# Refining a nanobody against a bacterial ASCH domain

Our target is an ASCH domain-containing protein from Bacteroidota, possibly one domain of a longer chain. The site spans helices, strands and loops, mixing aromatic and aliphatic side chains with lysines and arginines.

Here is the target: MNILKIVIKGEYFDQIAAKTKKFEYRETSPFWQSRLYDNLGKKRSYDKIEFINGYNKNARRMEVKYEGFNKKGELYHIFLGEILSVTK

And here is our binder, the starting nanobody: EVQLVESGGGLVQPGRSLTLSCAASGFIFRFLDMGWYRQAPGKQRELVAAIIAGEPTYADSVKGRFTISRDNAKNSIYLQMNSLRPEDTALYYCAALDELVPNKEYWGQGTQVTVSS

A model of the two together, with the target as the first chain:
Amino acid sequence: MNILKIVIKGEYFDQIAAKTKKFEYRETSPFWQSRLYDNLGKKRSYDKIEFINGYNKNARRMEVKYEGFNKKGELYHIFLGEILSVTK
Amino acid sequence: EVQLVESGGGLVQPGRSLTLSCAASGFIFRFLDMGWYRQAPGKQRELVAAIIAGEPTYADSVKGRFTISRDNAKNSIYLQMNSLRPEDTALYYCAALDELVPNKEYWGQGTQVTVSS
Repeated sequence: MNILKIVIKGEYFDQIAAKTKKFEYRETSPFWQSRLYDNLGKKRSYDKIEFINGYNKNARRMEVKYEGFNKKGELYHIFLGEILSVTK
Repeated sequence: EVQLVESGGGLVQPGRSLTLSCAASGFIFRFLDMGWYRQAPGKQRELVAAIIAGEPTYADSVKGRFTISRDNAKNSIYLQMNSLRPEDTALYYCAALDELVPNKEYWGQGTQVTVSS
């Protein structure tokens, strides 16, 4: 079970939960490149994304199906699938 | 200015252990994603282990062998590497990022780990 963990602002967390936001943008940086590609330059496989609403220990969490990503210019476009769970 | 300084690398035999350390300096450490990344010759830099929102995550290739930890009082993270293999040979980088602030990430200069007979 491979999980891509993403910390996200509450505004965007709510948009994903409401199904009005279908993808997440992250800037093309060495940090994100290293999380999205393996050491051979092949895209990593993830089973799901866990979104975490900020860095507080009691942060809300949501899992969605990972649908891959595309690199477009200076951004990674991470595609969001089915909502699998939301912490109440 | 922010600096991340790795230490603890070296030459070790297969099956042995090493502990890497990364100390932050230059301001009060508050980055919430910190982790270890590595780059072997001819390969791209890859995630090894990170603490994200207080929770460790690991690359599949190191699960069960490596343990990441964090000591906030010392502004430091550590990587305990057990059962080392030749494939773990790489330059190991410490990195820090606040995922809520665009384009704010910091990298150390790296510490070499070589696993060879």

Initially, the binder's CDR3 loop reaches target Val7, Arg26 and Trp32. CDR1 meets target Tyr55, CDR2 sits by target Lys5, and the framework rests against target Phe31 and Ser34.

Every structure and binding effect here is computed, not measured. A script makes each variant by mutating the incumbent, the best design so far.

## 1. Leu100Tyr

We begin in CDR3 with Leu100Tyr, which ranks far worse than the starting design. Leucine nestles against target Val7, Ile8, Lys9 and Tyr55. With tyrosine, no reliable pose emerges; perhaps the ring fits this patch poorly.

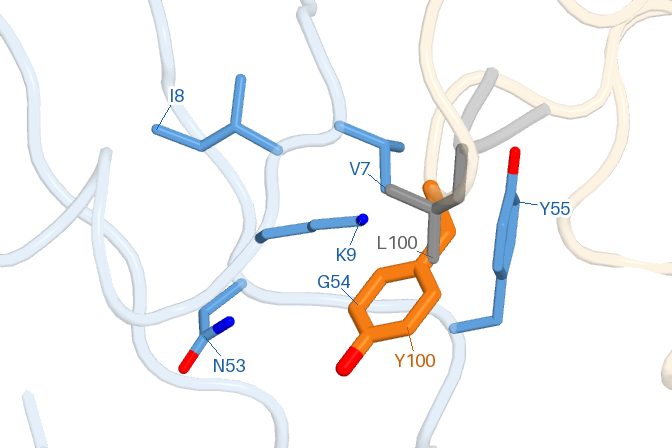
Leu100Tyr, with the old side chain gray, the new one orange, and target residues including Val7, Ile8, Lys9 and Tyr55 blue. In every panel, a dashed line is a polar contact in that particular model; a bond that most other predictions lack is treated as absent in the text.

## 2. Leu32Phe, Leu100Met and Pro102Asn

Combine Leu32Phe in CDR1 with Leu100Met and Pro102Asn in CDR3, and predicted binding is much weaker. Binder Leu32 and Pro102 only graze target Tyr55 and Glu27, respectively. That makes the loss of well-packed Leu100 a suspect, but with simultaneous mutations and an uncertain pose, we cannot assign blame.

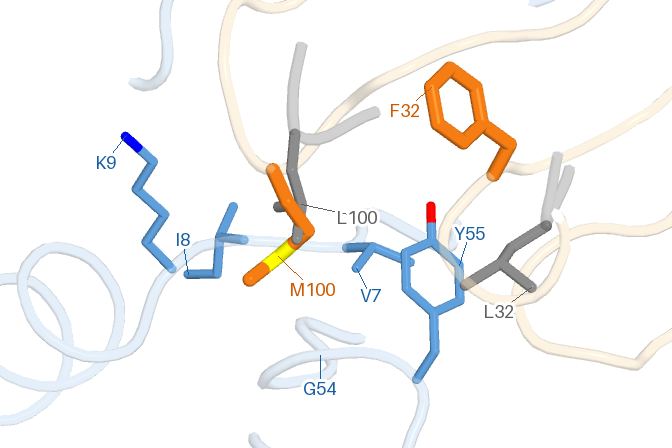
Leu100Met and Leu32Phe with target Val7, Ile8, Lys9 and Tyr55.

## 3. Glu99His

Glu99His, in CDR3, is predicted to diminish binding sharply. The glutamate forms salt bridges with target Arg26 and Arg35, hydrogen-bonds to the backbone of Val7 and lies against Trp32. The histidine variant cannot be placed confidently. A ring may lack the flexibility this spot requires.

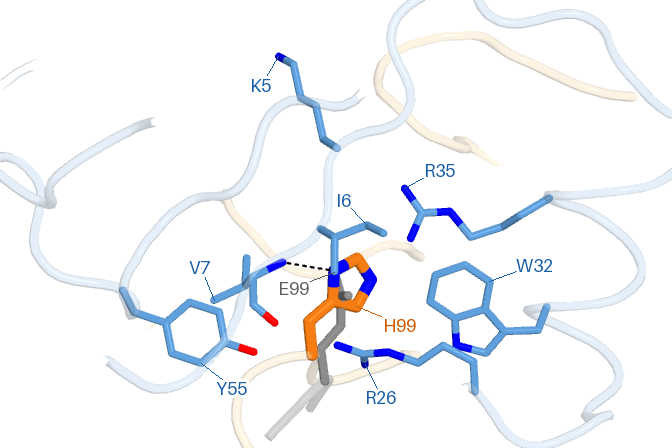
Glu99His among target Val7, Arg26, Trp32 and Arg35.

## 4. Asp98Ala

Next door, Asp98Ala ranks far worse. The aspartate merely brushes target Tyr55, yet alanine leaves us without a dependable pose. Contacts do not explain this; the side chain may help shape CDR3.

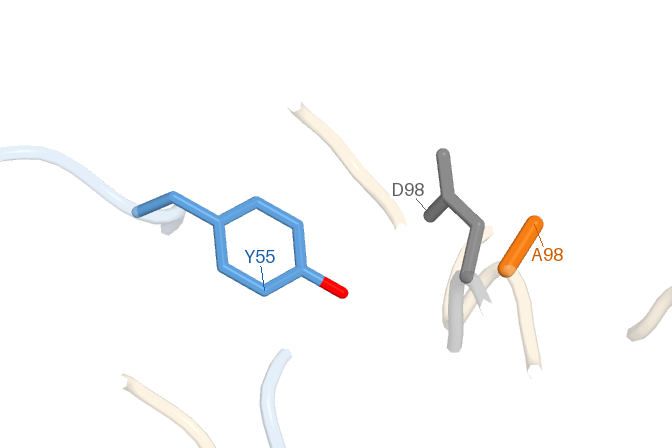
Asp98Ala beside target Tyr55.

## 5. Asp98Asn

With Asp98Asn, predicted binding is improved, and we have a new incumbent. Asparagine also just skims target Tyr55, and binder Glu46 even loses a hydrogen bond to target Asn39, so the contacts offer no explanation. Possibly aspartate's size and polarity are useful here while its charge is not.

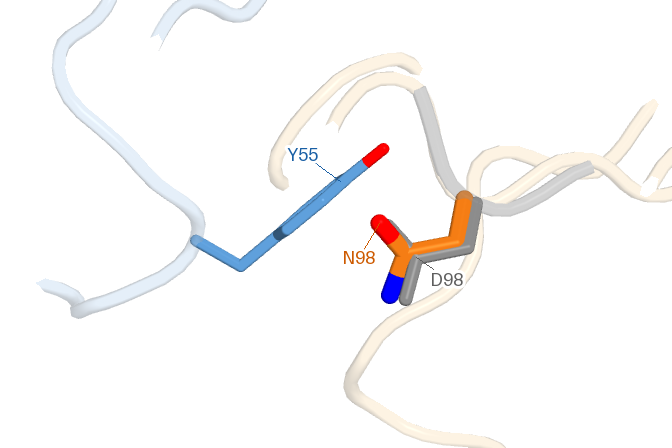
Asp98Asn beside target Tyr55.

## 6. Phe31Arg, Leu97Asn and Glu99Met

Now we add Phe31Arg in CDR1, with Leu97Asn and Glu99Met in CDR3. This variant ranks better, and all three mutations carry forward.

Binder position 31 still hardly reaches target Tyr55, and position 97 still leans on target Phe31. Methionine gives up glutamate's salt bridges but keeps the packing against target Ile6, Val7 and Trp32, extends it to target Phe31, and adds a hydrogen bond from its backbone to target Arg26. Elsewhere, binder Ile52 settles against target Phe31 and Arg35, and binder Tyr37 trades its contact with target Phe31 for a hydrogen bond to Ser34. Hydrophobic packing may compensate for the lost charge pairs, though no single mutation can take the credit.

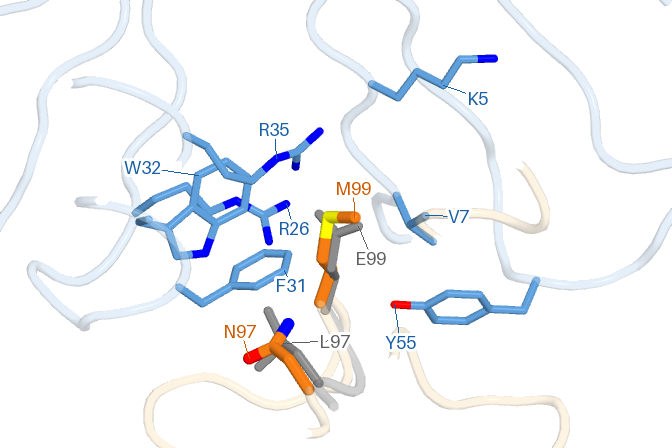
Glu99Met and Leu97Asn with target Val7, Arg26, Phe31, Trp32 and Arg35.

## 7. Asp33Tyr, Met99Trp and Leu100Glu

Asp33Tyr, Met99Trp and Leu100Glu together greatly reduce predicted binding. Asp33, in CDR1, hydrogen-bonds to target Tyr55, while binder Met99 and Leu100 both press on target Val7. No credible pose remains. Added bulk or charge could be responsible, but we cannot separate them.

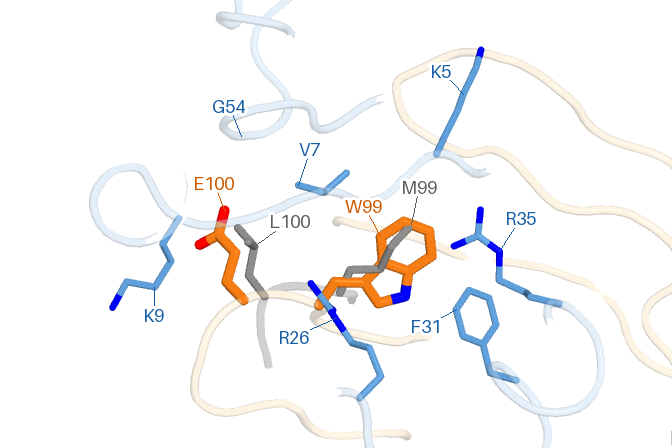
Met99Trp and Leu100Glu with target Val7, Lys9, Arg26 and Phe31.

## 8. Arg31Ile, Asn97Leu and Met99Glu

The variant carrying Arg31Ile, Asn97Leu and Met99Glu is predicted to bind worse. Binder Ile31 finds no lasting contact, and Leu97 stays on target Phe31. Glutamate recovers its salt bridges to target Arg26 and Arg35 but lacks methionine's packing against target Ile6, Phe31 and Trp32. This suggests that packing is worth more here, although position 99 does not change alone.

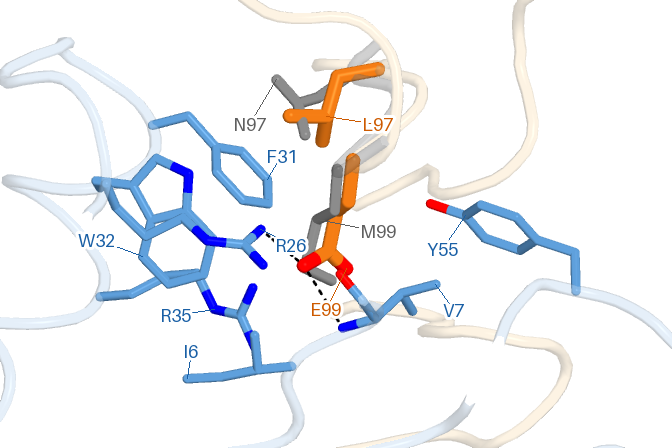
Met99Glu and Asn97Leu with target Ile6, Arg26, Phe31, Trp32 and Arg35.

## 9. Met99Val

Met99Val on its own ranks far worse. Methionine spans from the target's strand at Ile6 and Val7 to its helix at Phe31 and Trp32. Valine yields no trustworthy pose; although hydrophobic, this branched side chain is probably too short.

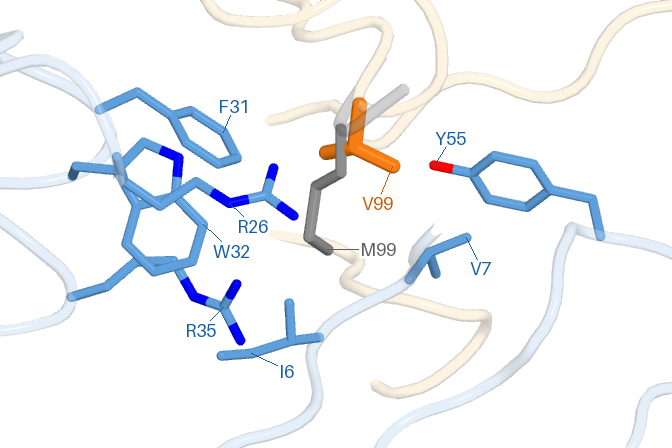
Met99Val among target Ile6, Val7, Phe31 and Trp32.

## 10. Leu100His

With Leu100His, predicted binding is much weaker. Leucine covers target Val7 through Lys9 and Tyr55, whereas the new variant's placement is uncertain. Histidine and tyrosine both bring flat rings with polar atoms, so we can infer a preference for leucine's aliphatic shape.

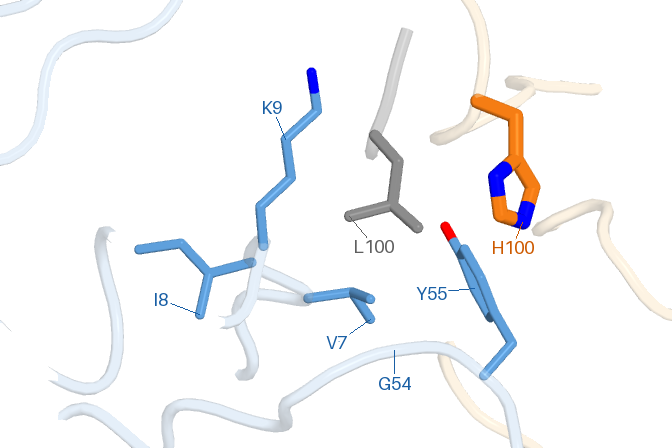
Leu100His, laid onto the earlier design's pose, with target Val7, Ile8, Lys9 and Tyr55.

## 11. Asp33Asn

Back in CDR1, Asp33Asn is predicted to diminish binding greatly. Aspartate touches target Phe31 and Tyr55, hydrogen-bonding to the latter, while asparagine gives no convincing complex. Their sizes are similar, so the carboxylate probably matters, as a hydrogen-bond acceptor or as a negative charge facing a basic site.

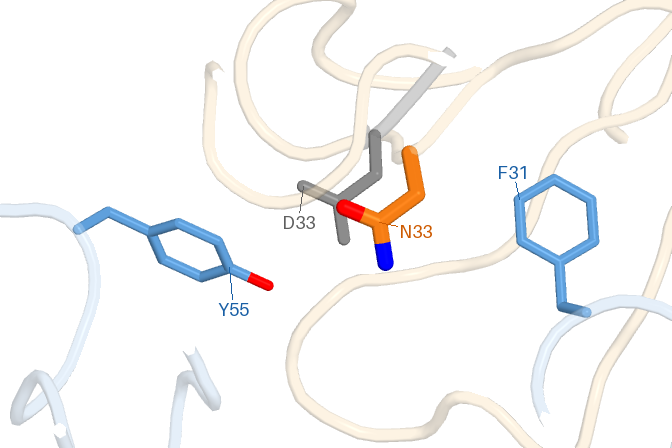
Asp33Asn with target Phe31 and Tyr55.

## 12. Ala53Ile

In CDR2, Ala53Ile is predicted to boost binding, and this variant becomes the incumbent. Alanine scarcely reaches target Val7 and Ile52; isoleucine rests against both, and against target Lys5. Binder Arg31 also closes onto target Tyr55. The larger hydrophobic side chain appears to fill spare room over the target's strands.

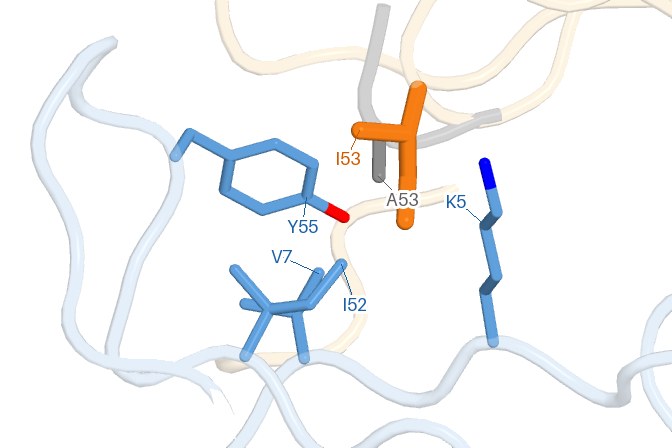
Ala53Ile with target Lys5, Val7, Ile52 and Tyr55.

## 13. Ile53Leu, Asn97Phe and Met99Tyr

Next come Ile53Leu, Asn97Phe and Met99Tyr, which together rank far worse. In the incumbent, Ile53 covers the target's strands, while Asn97 and Met99 share target Phe31. The two new rings might crowd that space, but there is no reliable pose to check, and leucine's own effect is unknown.

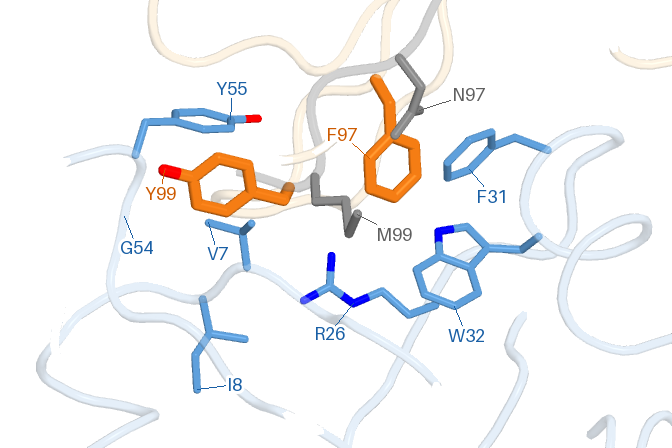
Met99Tyr and Asn97Phe with target Val7, Phe31, Trp32 and Tyr55.

## 14. Ile53Pro

Ile53Pro reduces predicted binding. Proline leaves target Lys5, Val7 and Ile52, instead touching Tyr55 and making a backbone hydrogen bond to target Arg61. Binder Asp33 swaps its hold on target Tyr55 for a salt bridge with Arg35. These new contacts apparently do not repay the losses.

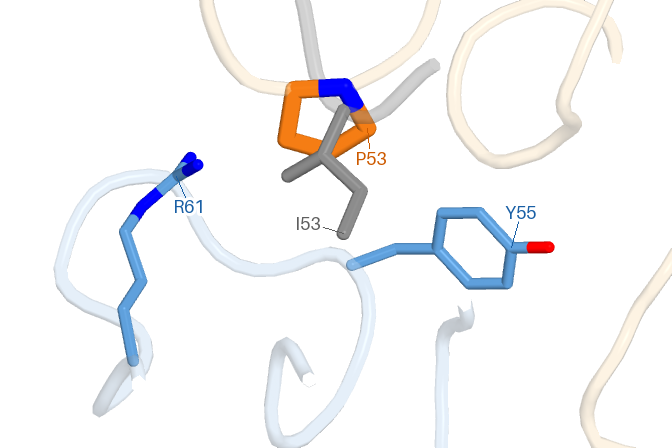
Ile53Pro, with the old binder laid onto the new pose, near target Tyr55 and Arg61.

## 15. Arg31His

Arg31His leaves predicted binding essentially unchanged, and the incumbent keeps arginine. Either CDR1 side chain lies against target Tyr55, which suggests that this contact does not need a full positive charge.

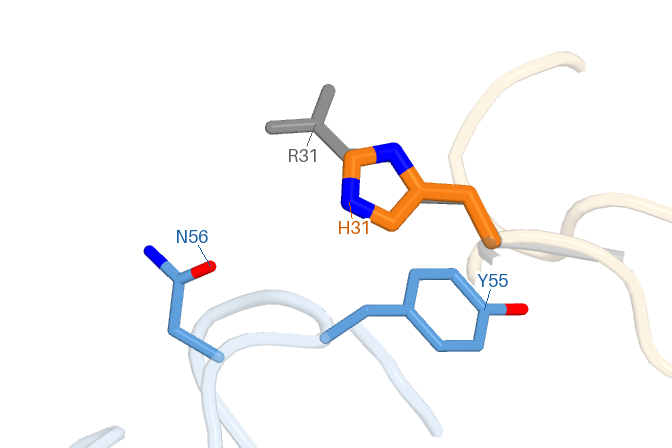
Arg31His with target Tyr55 and Asn56.

## 16. Pro102Ile

Returning to CDR3, Pro102Ile ranks worse. Both residues only graze target Glu27, so contacts do not account for the difference. Proline's constrained backbone may help hold the loop in shape.

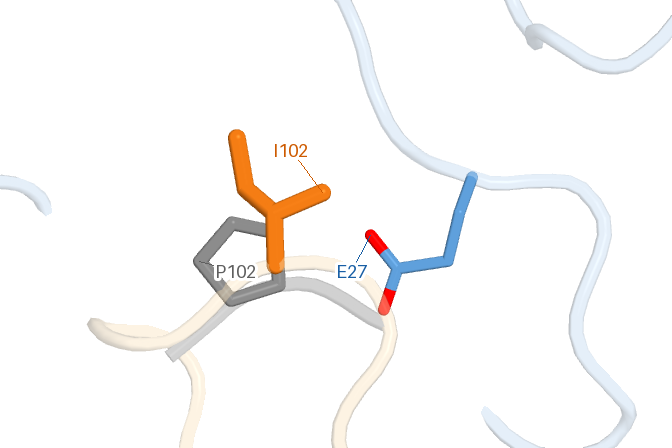
Pro102Ile beside target Glu27.

## 17. Arg31Asn, Asn103Arg and Glu105Phe

With Arg31Asn in CDR1, plus Asn103Arg and Glu105Phe in CDR3, the nanobody is predicted to bind worse. Binder Asn31 stays on target Tyr55, and Arg103 keeps the backbone hydrogen bond to target Glu27 while adding packing there. Phenylalanine meets target Pro30 and Phe31, but glutamate's contact with target Ser29 and hydrogen bond to the backbone of target Phe31 disappear. That bond may matter, though this variant does not isolate it.

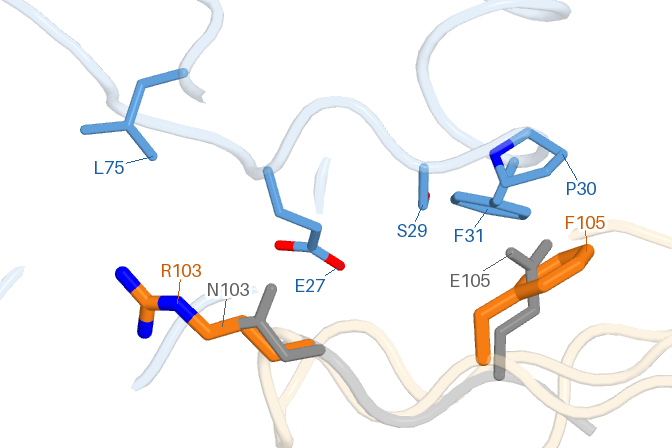
Glu105Phe and Asn103Arg with target Glu27, Ser29, Pro30 and Phe31.

## 18. Ile53Asp

Ile53Asp makes predicted binding much weaker. Aspartate gains salt bridges with target Lys5 and Arg61, but loses touch with Val7 and sits near the target's negatively charged Glu50. Binder Asp33 also loses its packing against target Phe31 and Tyr55. Repulsion and lost hydrophobic contact plausibly outweigh the new charge pairs.

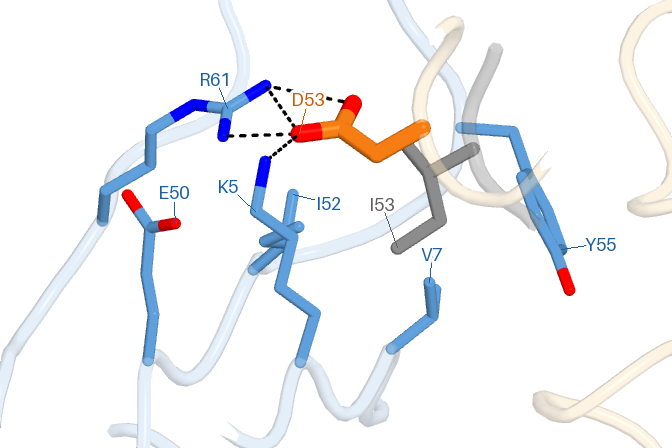
Ile53Asp with target Lys5, Val7, Glu50 and Arg61.

## 19. Asn98Trp

Asn98Trp, in CDR3, ranks far worse. Tryptophan rests on target Tyr55, which asparagine only brushes, so the contacts do not explain the drop. Taken with alanine's result, this suggests that the loop needs a small polar side chain here.

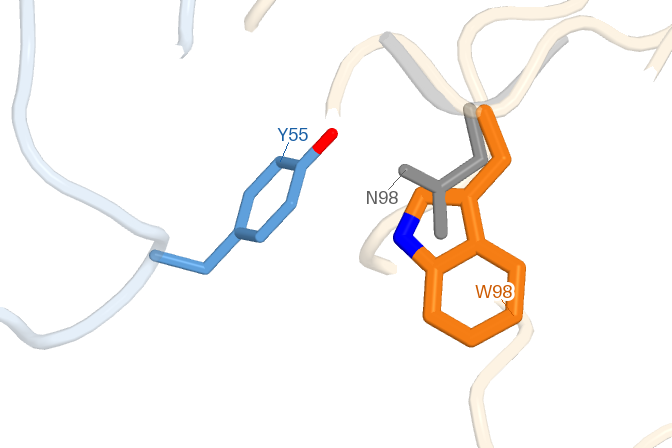
Asn98Trp beside target Tyr55.

## What this target wants from a binder

The best design overall is variant 12, which ranks far better than the start. It carries Phe31Arg, Ala53Ile, Leu97Asn, Asp98Asn and Glu99Met.

Here is its sequence: EVQLVESGGGLVQPGRSLTLSCAASGFIFRRLDMGWYRQAPGKQRELVAAIIIGEPTYADSVKGRFTISRDNAKNSIYLQMNSLRPEDTALYYCAANNMLVPNKEYWGQGTQVTVSS

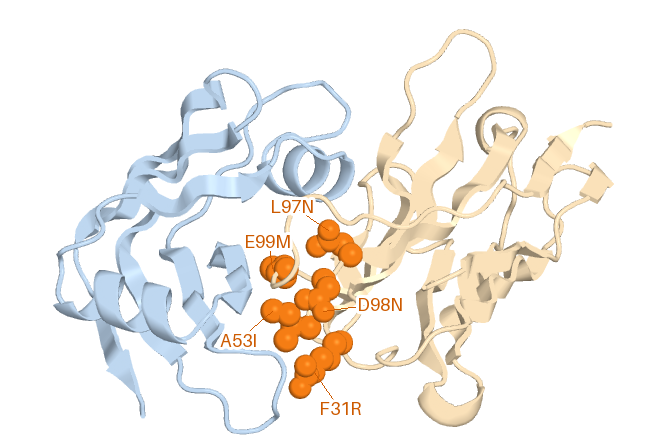
The whole final complex, with the target pale blue, the binder pale orange, and side chains that differ from the start as orange spheres.

In this confidently modelled interface, the predictions favor well-fitted, nonaromatic hydrophobic side chains around target Val7. Binder Met99 reaches across to target Phe31 and Trp32, binder Leu100 lies between the target's strand and Tyr55, and binder Ile53 covers target Lys5, Val7 and Ile52.

Around that core, they favor aspartate at binder position 33, hydrogen-bonded to target Tyr55. They also favor asparagine at 98 and proline at 102, perhaps for loop shape. Binder Asn97, Asn103 and Glu105 contact the target, but their individual worth is untested, while binder position 31 accepts arginine or histidine.

The predictions disfavor rings at binder positions 99 and 100, valine at 99, proline or aspartate at 53, asparagine at 33, and very small or bulky residues at 98. Even among this target's lysines and arginines, they appear to favor hydrophobic fit over extra salt bridges.